Side-chain edits in a minibinder against a bacterial SRPBCC family protein

The surface that the binder covers on its target, a bacterial SRPBCC family protein, has two adjoining parts. One is a loop presenting aspartate, alanine, histidine and tryptophan side chains along with exposed backbone. The other is a largely nonpolar patch formed by a proline and one face of a helix, with charged residues at its edge.

Target sequence: MHRFATAIALFSAAPVAAEVVETRADGFVTRDTVTVATTSMKTWLALTKPGDWWTDAHTWSGDASNMTLVPQAGGCFCEKVPGEDRKDGFSLDGSVQHMTVIQSYPLKVLRMRGGLGPLQGEPATGVLTITLKGVEGGTRVLWEYNVGGPMRYKIDEISKAVDGVMTQQLRALRDHLGPLDTAEDRETAATENPSPDSLEAEIDSLGQD

Starting sequence of the 66-residue minibinder: SKEEQVSALYLWFYEEAKKLLLKAKEKGPEAKKKAQRISREMHQANFEGDLEKAKKLKKEAEEIMS

The binder's first helix lays Tyr10, Leu11 and Tyr14 on the nonpolar patch and reaches the loop with Ala17, Leu21 and Lys25. Its second helix meets the loop through Gln36 and His43. Each design is compared with the parent sequence, meaning the best one so far. All structures and outcomes are computed by a predictive model, and none has been confirmed by experiment.

The first design, with tyrosine in place of Glu3 and asparagine in place of Tyr14, is less likely to bind, by the model. In the parent sequence, Glu3 forms a salt bridge with target Arg152, and Tyr14 nestles among target His58, Gly117, Pro118, Ala161, Val162 and Val165. The variant cannot be placed reliably on the target. Losing the charge pair, the ring or both could be responsible, and neither edit is kept.

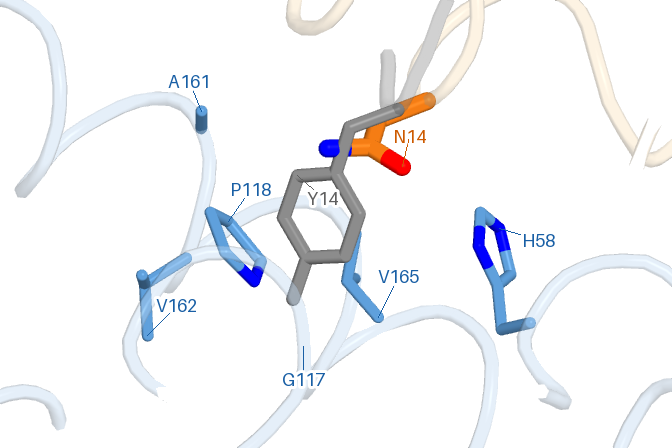
Asparagine (orange) in place of binder Tyr14 (gray), with target residues in blue, including His58, Pro118, Val162 and Val165. Throughout, dashed lines are the polar contacts of just the one model drawn; the text goes by what most predictions agree on, which may be fewer bonds.

Leucine in place of Ser39, in the second helix, leaves predicted binding about the same. The serine only grazes target Thr59, and the leucine, in a shifted pose, only grazes Asp56 and Ala57. One marginal contact appears to replace another, and the parent sequence stands.

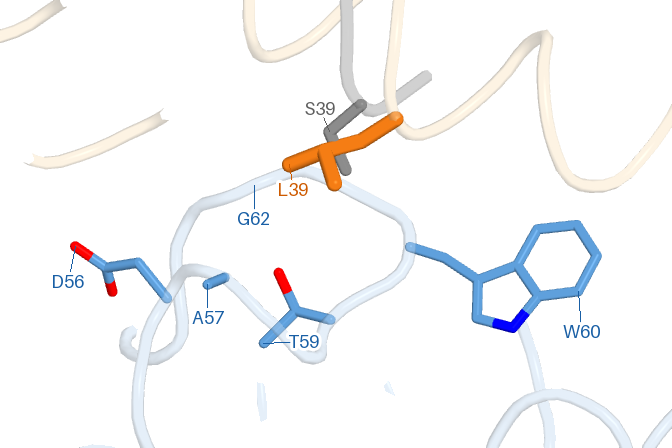
Leucine in place of binder Ser39, with target Asp56, Ala57, Thr59, Trp60 and Gly62.

Phenylalanine in place of Leu11 is expected to reduce affinity. The leucine rests against Glu157 and Ile158 on the target helix, whereas the variant has no dependable bound arrangement. Both side chains are hydrophobic, so the difficulty may be shape, with a rigid ring fitting poorly where a smaller, branched group sits. Leu11 stays.

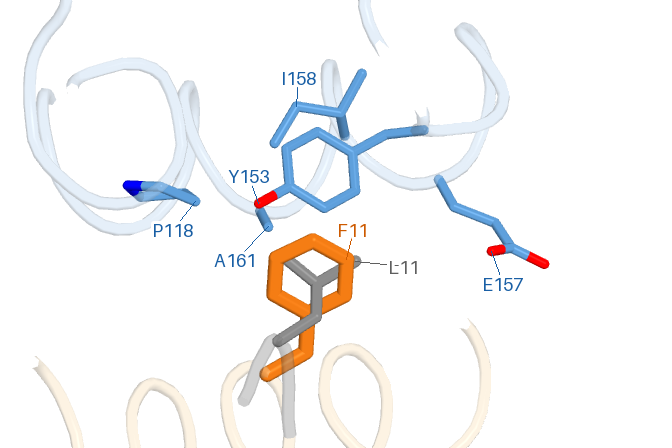
Phenylalanine in place of binder Leu11, with target Pro118, Tyr153, Glu157, Ile158 and Ala161.

With tryptophan in place of Ser7, the binder is predicted to bind more weakly. The serine, early in the first helix, lies against target Tyr153. The broad indole may be hard to accommodate there, although the modelled complex is too uncertain to show its contacts. The edit is dropped.

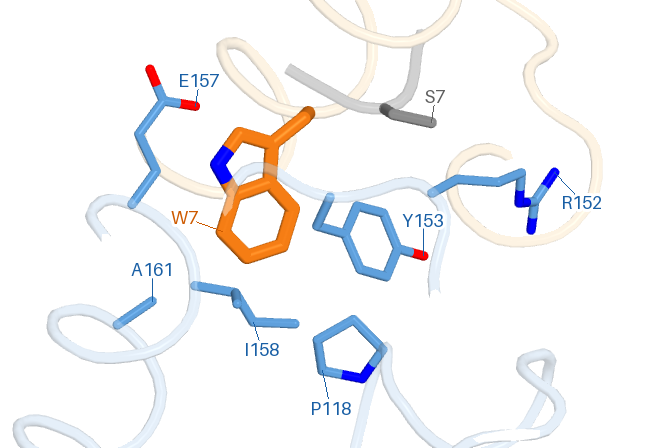
Tryptophan in place of binder Ser7, with target residues including Arg152, Tyr153 and Glu157.

A design combining leucine in place of Arg40 with phenylalanine in place of His43 is level with the parent sequence by the score. Arg40 brushes target Trp60, Ser61 and Glu84, while the leucine makes no lasting contact. Phenylalanine leans on target Trp60 as histidine does, suggesting that either ring can serve. Binder Ala17 also loses its contact with target Ala57. Neither edit is carried forward.

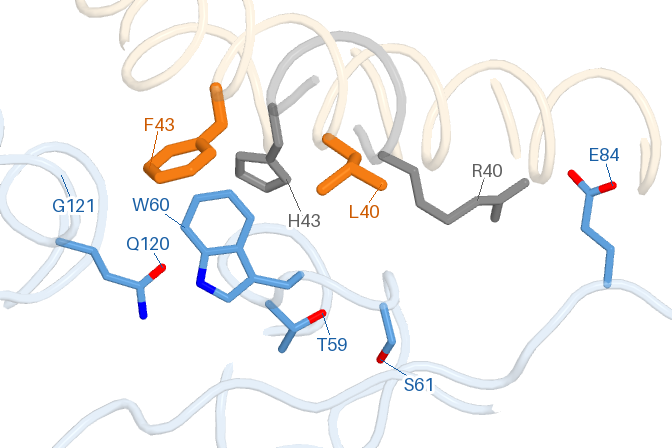
Phenylalanine in place of binder His43 and leucine in place of Arg40, with target residues including Trp60, Ser61 and Glu84.

On its own, leucine in place of Arg40 makes no appreciable difference to the modelled interaction. The arginine's glancing contacts shrink to a light touch on target Trp60, so this second-helix position seems to contribute little in this parent sequence. Arg40 remains.

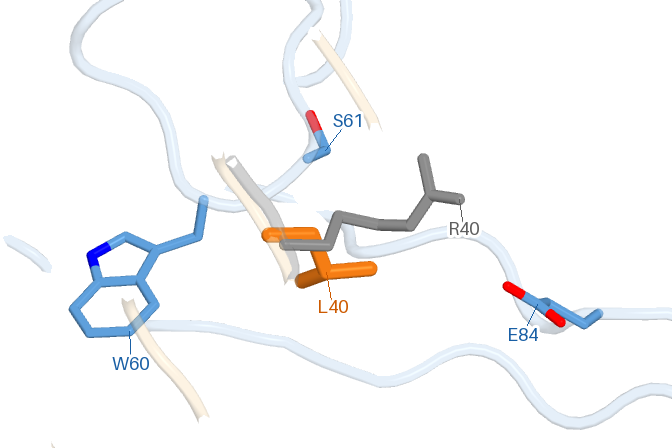
Leucine in place of binder Arg40, with target Trp60, Ser61 and Glu84.

The design with phenylalanine in place of Leu21 is predicted to bind far more tightly. The ring keeps the leucine's contacts with target Asp56 and Ala57 and extends to Gly62. Elsewhere, binder Ser7 gains a hydrogen bond to target Arg152, Lys32 a salt bridge with target Asp56, and Ser39 a hydrogen bond to the backbone of target Thr59. The larger, flat side chain may seat both helices better against the loop. This design becomes the parent sequence.

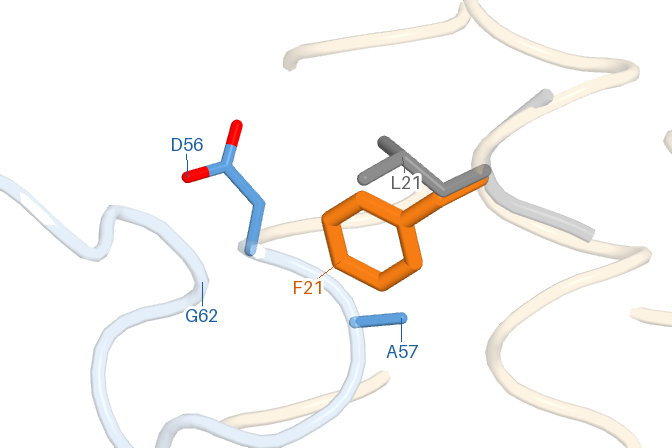
Phenylalanine in place of binder Leu21, with target Asp56, Ala57 and Gly62.

With aspartate in place of Glu3 and leucine in place of Ala17, the modelled interaction gets much weaker. Glu3 lies against target Arg152 and pairs with its charge, but aspartate, one carbon shorter, holds no consistent contact. The leucine touches target His58 as well as the alanine's partner, Ala57. The lost salt bridge and crowding at the loop are both plausible causes that this design cannot separate, and both edits are discarded.

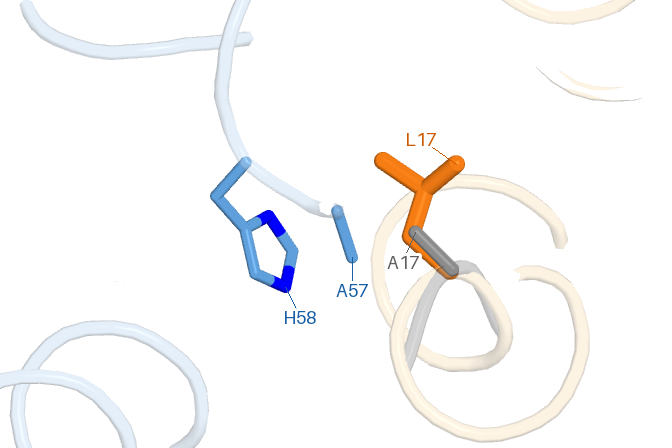
Leucine in place of binder Ala17, with target Ala57 and His58.

Serine in place of Phe21 is inferior by the score. Where the ring covers target Asp56, Ala57 and Gly62, the small polar side chain scarcely reaches Ala57. Binder Lys32 loses its salt bridge with target Asp56 and Gln36 its hold on target Gly62, although Leu11 gains contact with target Ile158. Nonpolar bulk here appears to support the neighboring loop contacts, and Phe21 is retained.

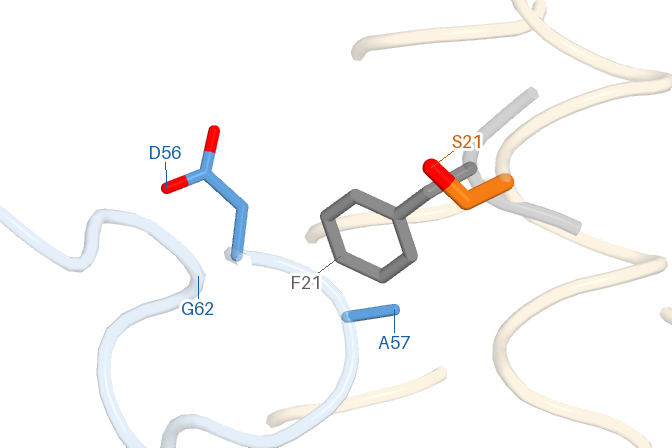
Serine in place of binder Phe21, with target Asp56, Ala57 and Gly62.

Lysine in place of Ala17 makes the design less likely to bind, by the model. The lysine lies along target Ala57 and His58 and hydrogen bonds to the Ala57 backbone, and binder Leu11 picks up target Ile158. However, Phe21 comes away from target Asp56 and Gly62, and Ser7 loses its bond to target Arg152. The new contacts seem to come at the expense of more useful ones, so Ala17 stays.

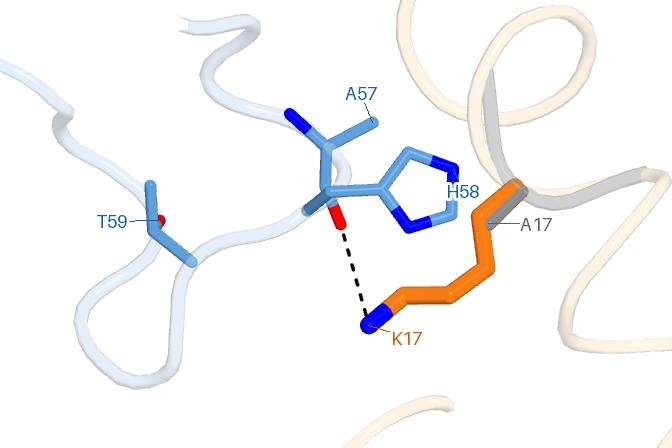
Lysine in place of binder Ala17, with the old binder laid onto the new pose beside target Ala57, His58 and Thr59.

Asparagine in place of Tyr14, now as a single edit, is expected to reduce affinity greatly. The tyrosine spans target His58 in the loop, Gly117 and Pro118, and the helical Ala161, Val162 and Val165. Without it the model finds no convincing placement for the binder, probably because a short polar amide cannot cover this mostly nonpolar surface. The parent sequence keeps Tyr14.

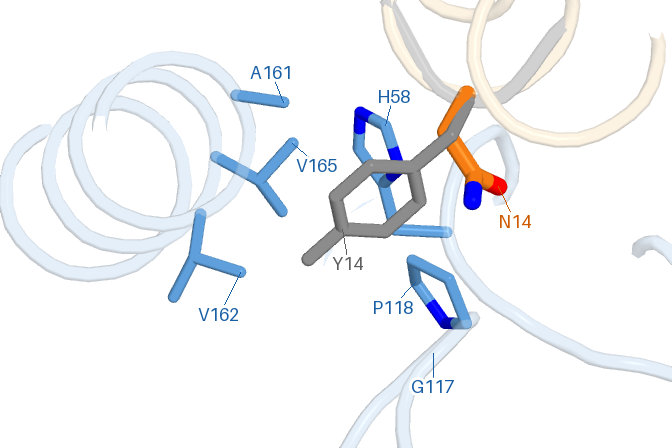
Asparagine in place of binder Tyr14, laid onto the earlier design's pose, with target residues including His58, Pro118 and Val165.

Tyrosine in place of His43 weakens the modelled interaction. Either ring rests on target Trp60, and the differences arise elsewhere. Binder Leu11 gains contacts with target Pro118 and Ile158, while the hydrogen bonds from Ser7 to target Arg152 and from Ser39 to target Thr59 disappear. Since phenylalanine is tolerated here in an earlier paired edit, the added hydroxyl may be what disturbs the fit. His43 is kept.

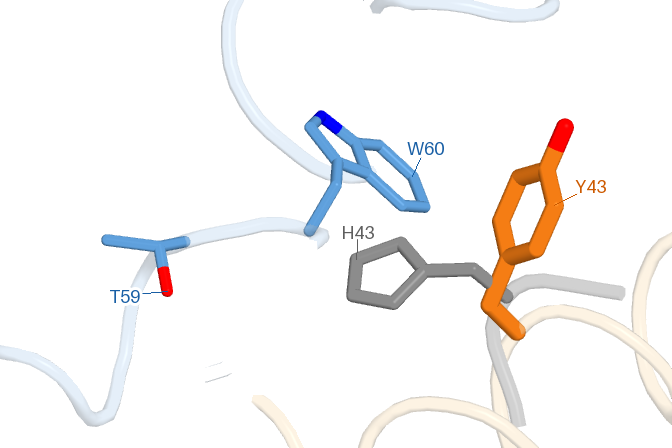
Tyrosine in place of binder His43, with target Thr59 and Trp60.

Leucine in place of Ser39, this time alongside Phe21, is expected to enhance affinity greatly. The serine's hydrogen bond to the target Thr59 backbone gives way to packing against Ala57, Trp60 and Gly62. Binder Leu11 gains target Ile158, while Ser7 loses its bond to target Arg152 and Phe21 its contact with target Gly62. The same edit is neutral alongside Leu21, which suggests that Phe21 positions the binder so that Leu39 can bury its nonpolar surface against the loop. This design is the new parent sequence.

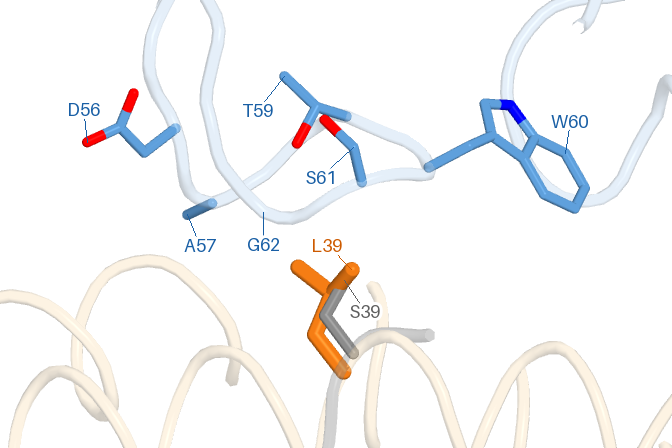
Leucine in place of binder Ser39, with target residues including Ala57, Thr59, Trp60 and Gly62.

The design with arginine in place of Ser7 and tyrosine in place of Lys32 is superior by the score. The arginine keeps the contact with target Tyr153 and also lies along Arg152, despite bringing like charges close together. The tyrosine exchanges the salt bridge with target Asp56 for a hydrogen bond, and binder Arg40 gains a hydrogen bond to the backbone of target Ser61. The added contacts may outweigh the electrostatic cost, but neither edit can be credited alone. Both are carried forward.

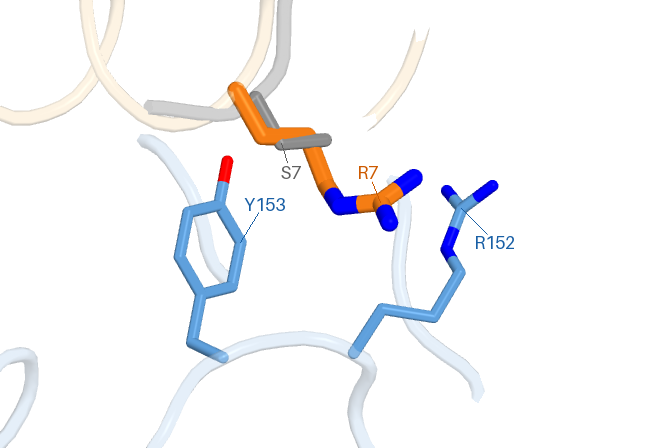
Arginine in place of binder Ser7, with target Arg152 and Tyr153.

With tyrosine in place of Ala17, expected affinity is essentially unchanged. The ring adds target His58 to the existing Ala57 contact, while binder Leu11 loses target Ile158 and Ala161, so gain and loss may cancel. A large side chain can apparently fit here, but the parent sequence keeps alanine.

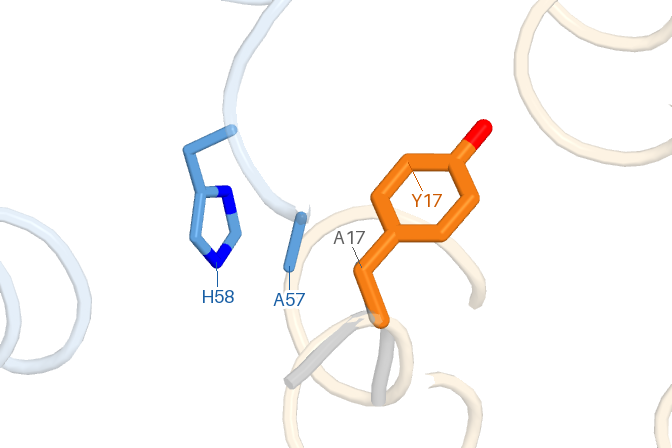
Tyrosine in place of binder Ala17, with target Ala57 and His58.

Leucine in place of Phe21, a return to the starting residue, gives a design predicted to bind more weakly. Both side chains contact target Asp56 and Ala57, but with leucine, binder Gln36 no longer rests on target Gly62, nor Leu39 on target Trp60. The ring again appears to act partly through the seating of the second helix, and it is retained.

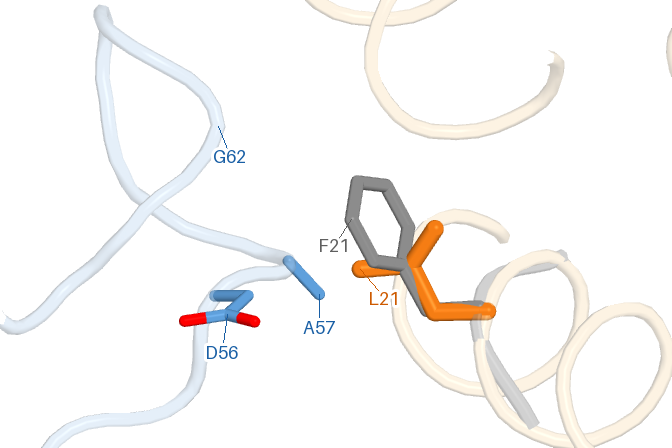
Leucine in place of binder Phe21, with target Asp56, Ala57 and Gly62.

The best design overall has arginine in place of Ser7, phenylalanine in place of Leu21, tyrosine in place of Lys32 and leucine in place of Ser39. Its interface is modelled with confidence, and it is predicted to bind far more tightly than the starting design.

Final sequence: SKEEQVRALYLWFYEEAKKLFLKAKEKGPEAYKKAQRILREMHQANFEGDLEKAKKLKKEAEEIMS

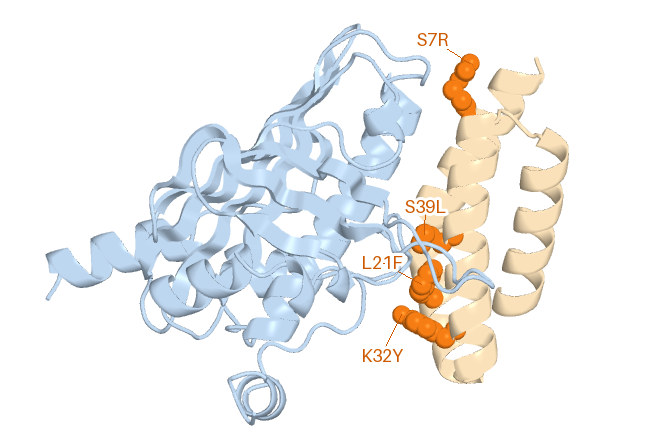
The whole final complex, with the target pale blue, the binder pale orange and the side chains that differ from the start as orange spheres.

On the target's nonpolar patch, the predictions favor tyrosine at binder position 14, spanning target His58, Pro118 and the helix face, with a branched leucine beside it at position 11. On the loop from target Asp56 to Gly62, they favor phenylalanine at binder position 21 together with leucine at 39, whose benefit appears only with that ring present. Around these hydrophobic residues, binder Gln36, Arg40 and His43 hydrogen bond to the loop backbone, and His43 and Phe47 rest on target Trp60. Arginine at position 7 and tyrosine at 32 are favored as a pair, meeting target Arg152 and Asp56 respectively.

The predictions disfavor small polar residues at binder positions 14 and 21, as well as tryptophan at 7, phenylalanine at 11, lysine at 17, tyrosine at 43, and aspartate at 3 combined with leucine at 17. Alanine suffices at position 17, where larger side chains touch more of the target without improving predicted binding.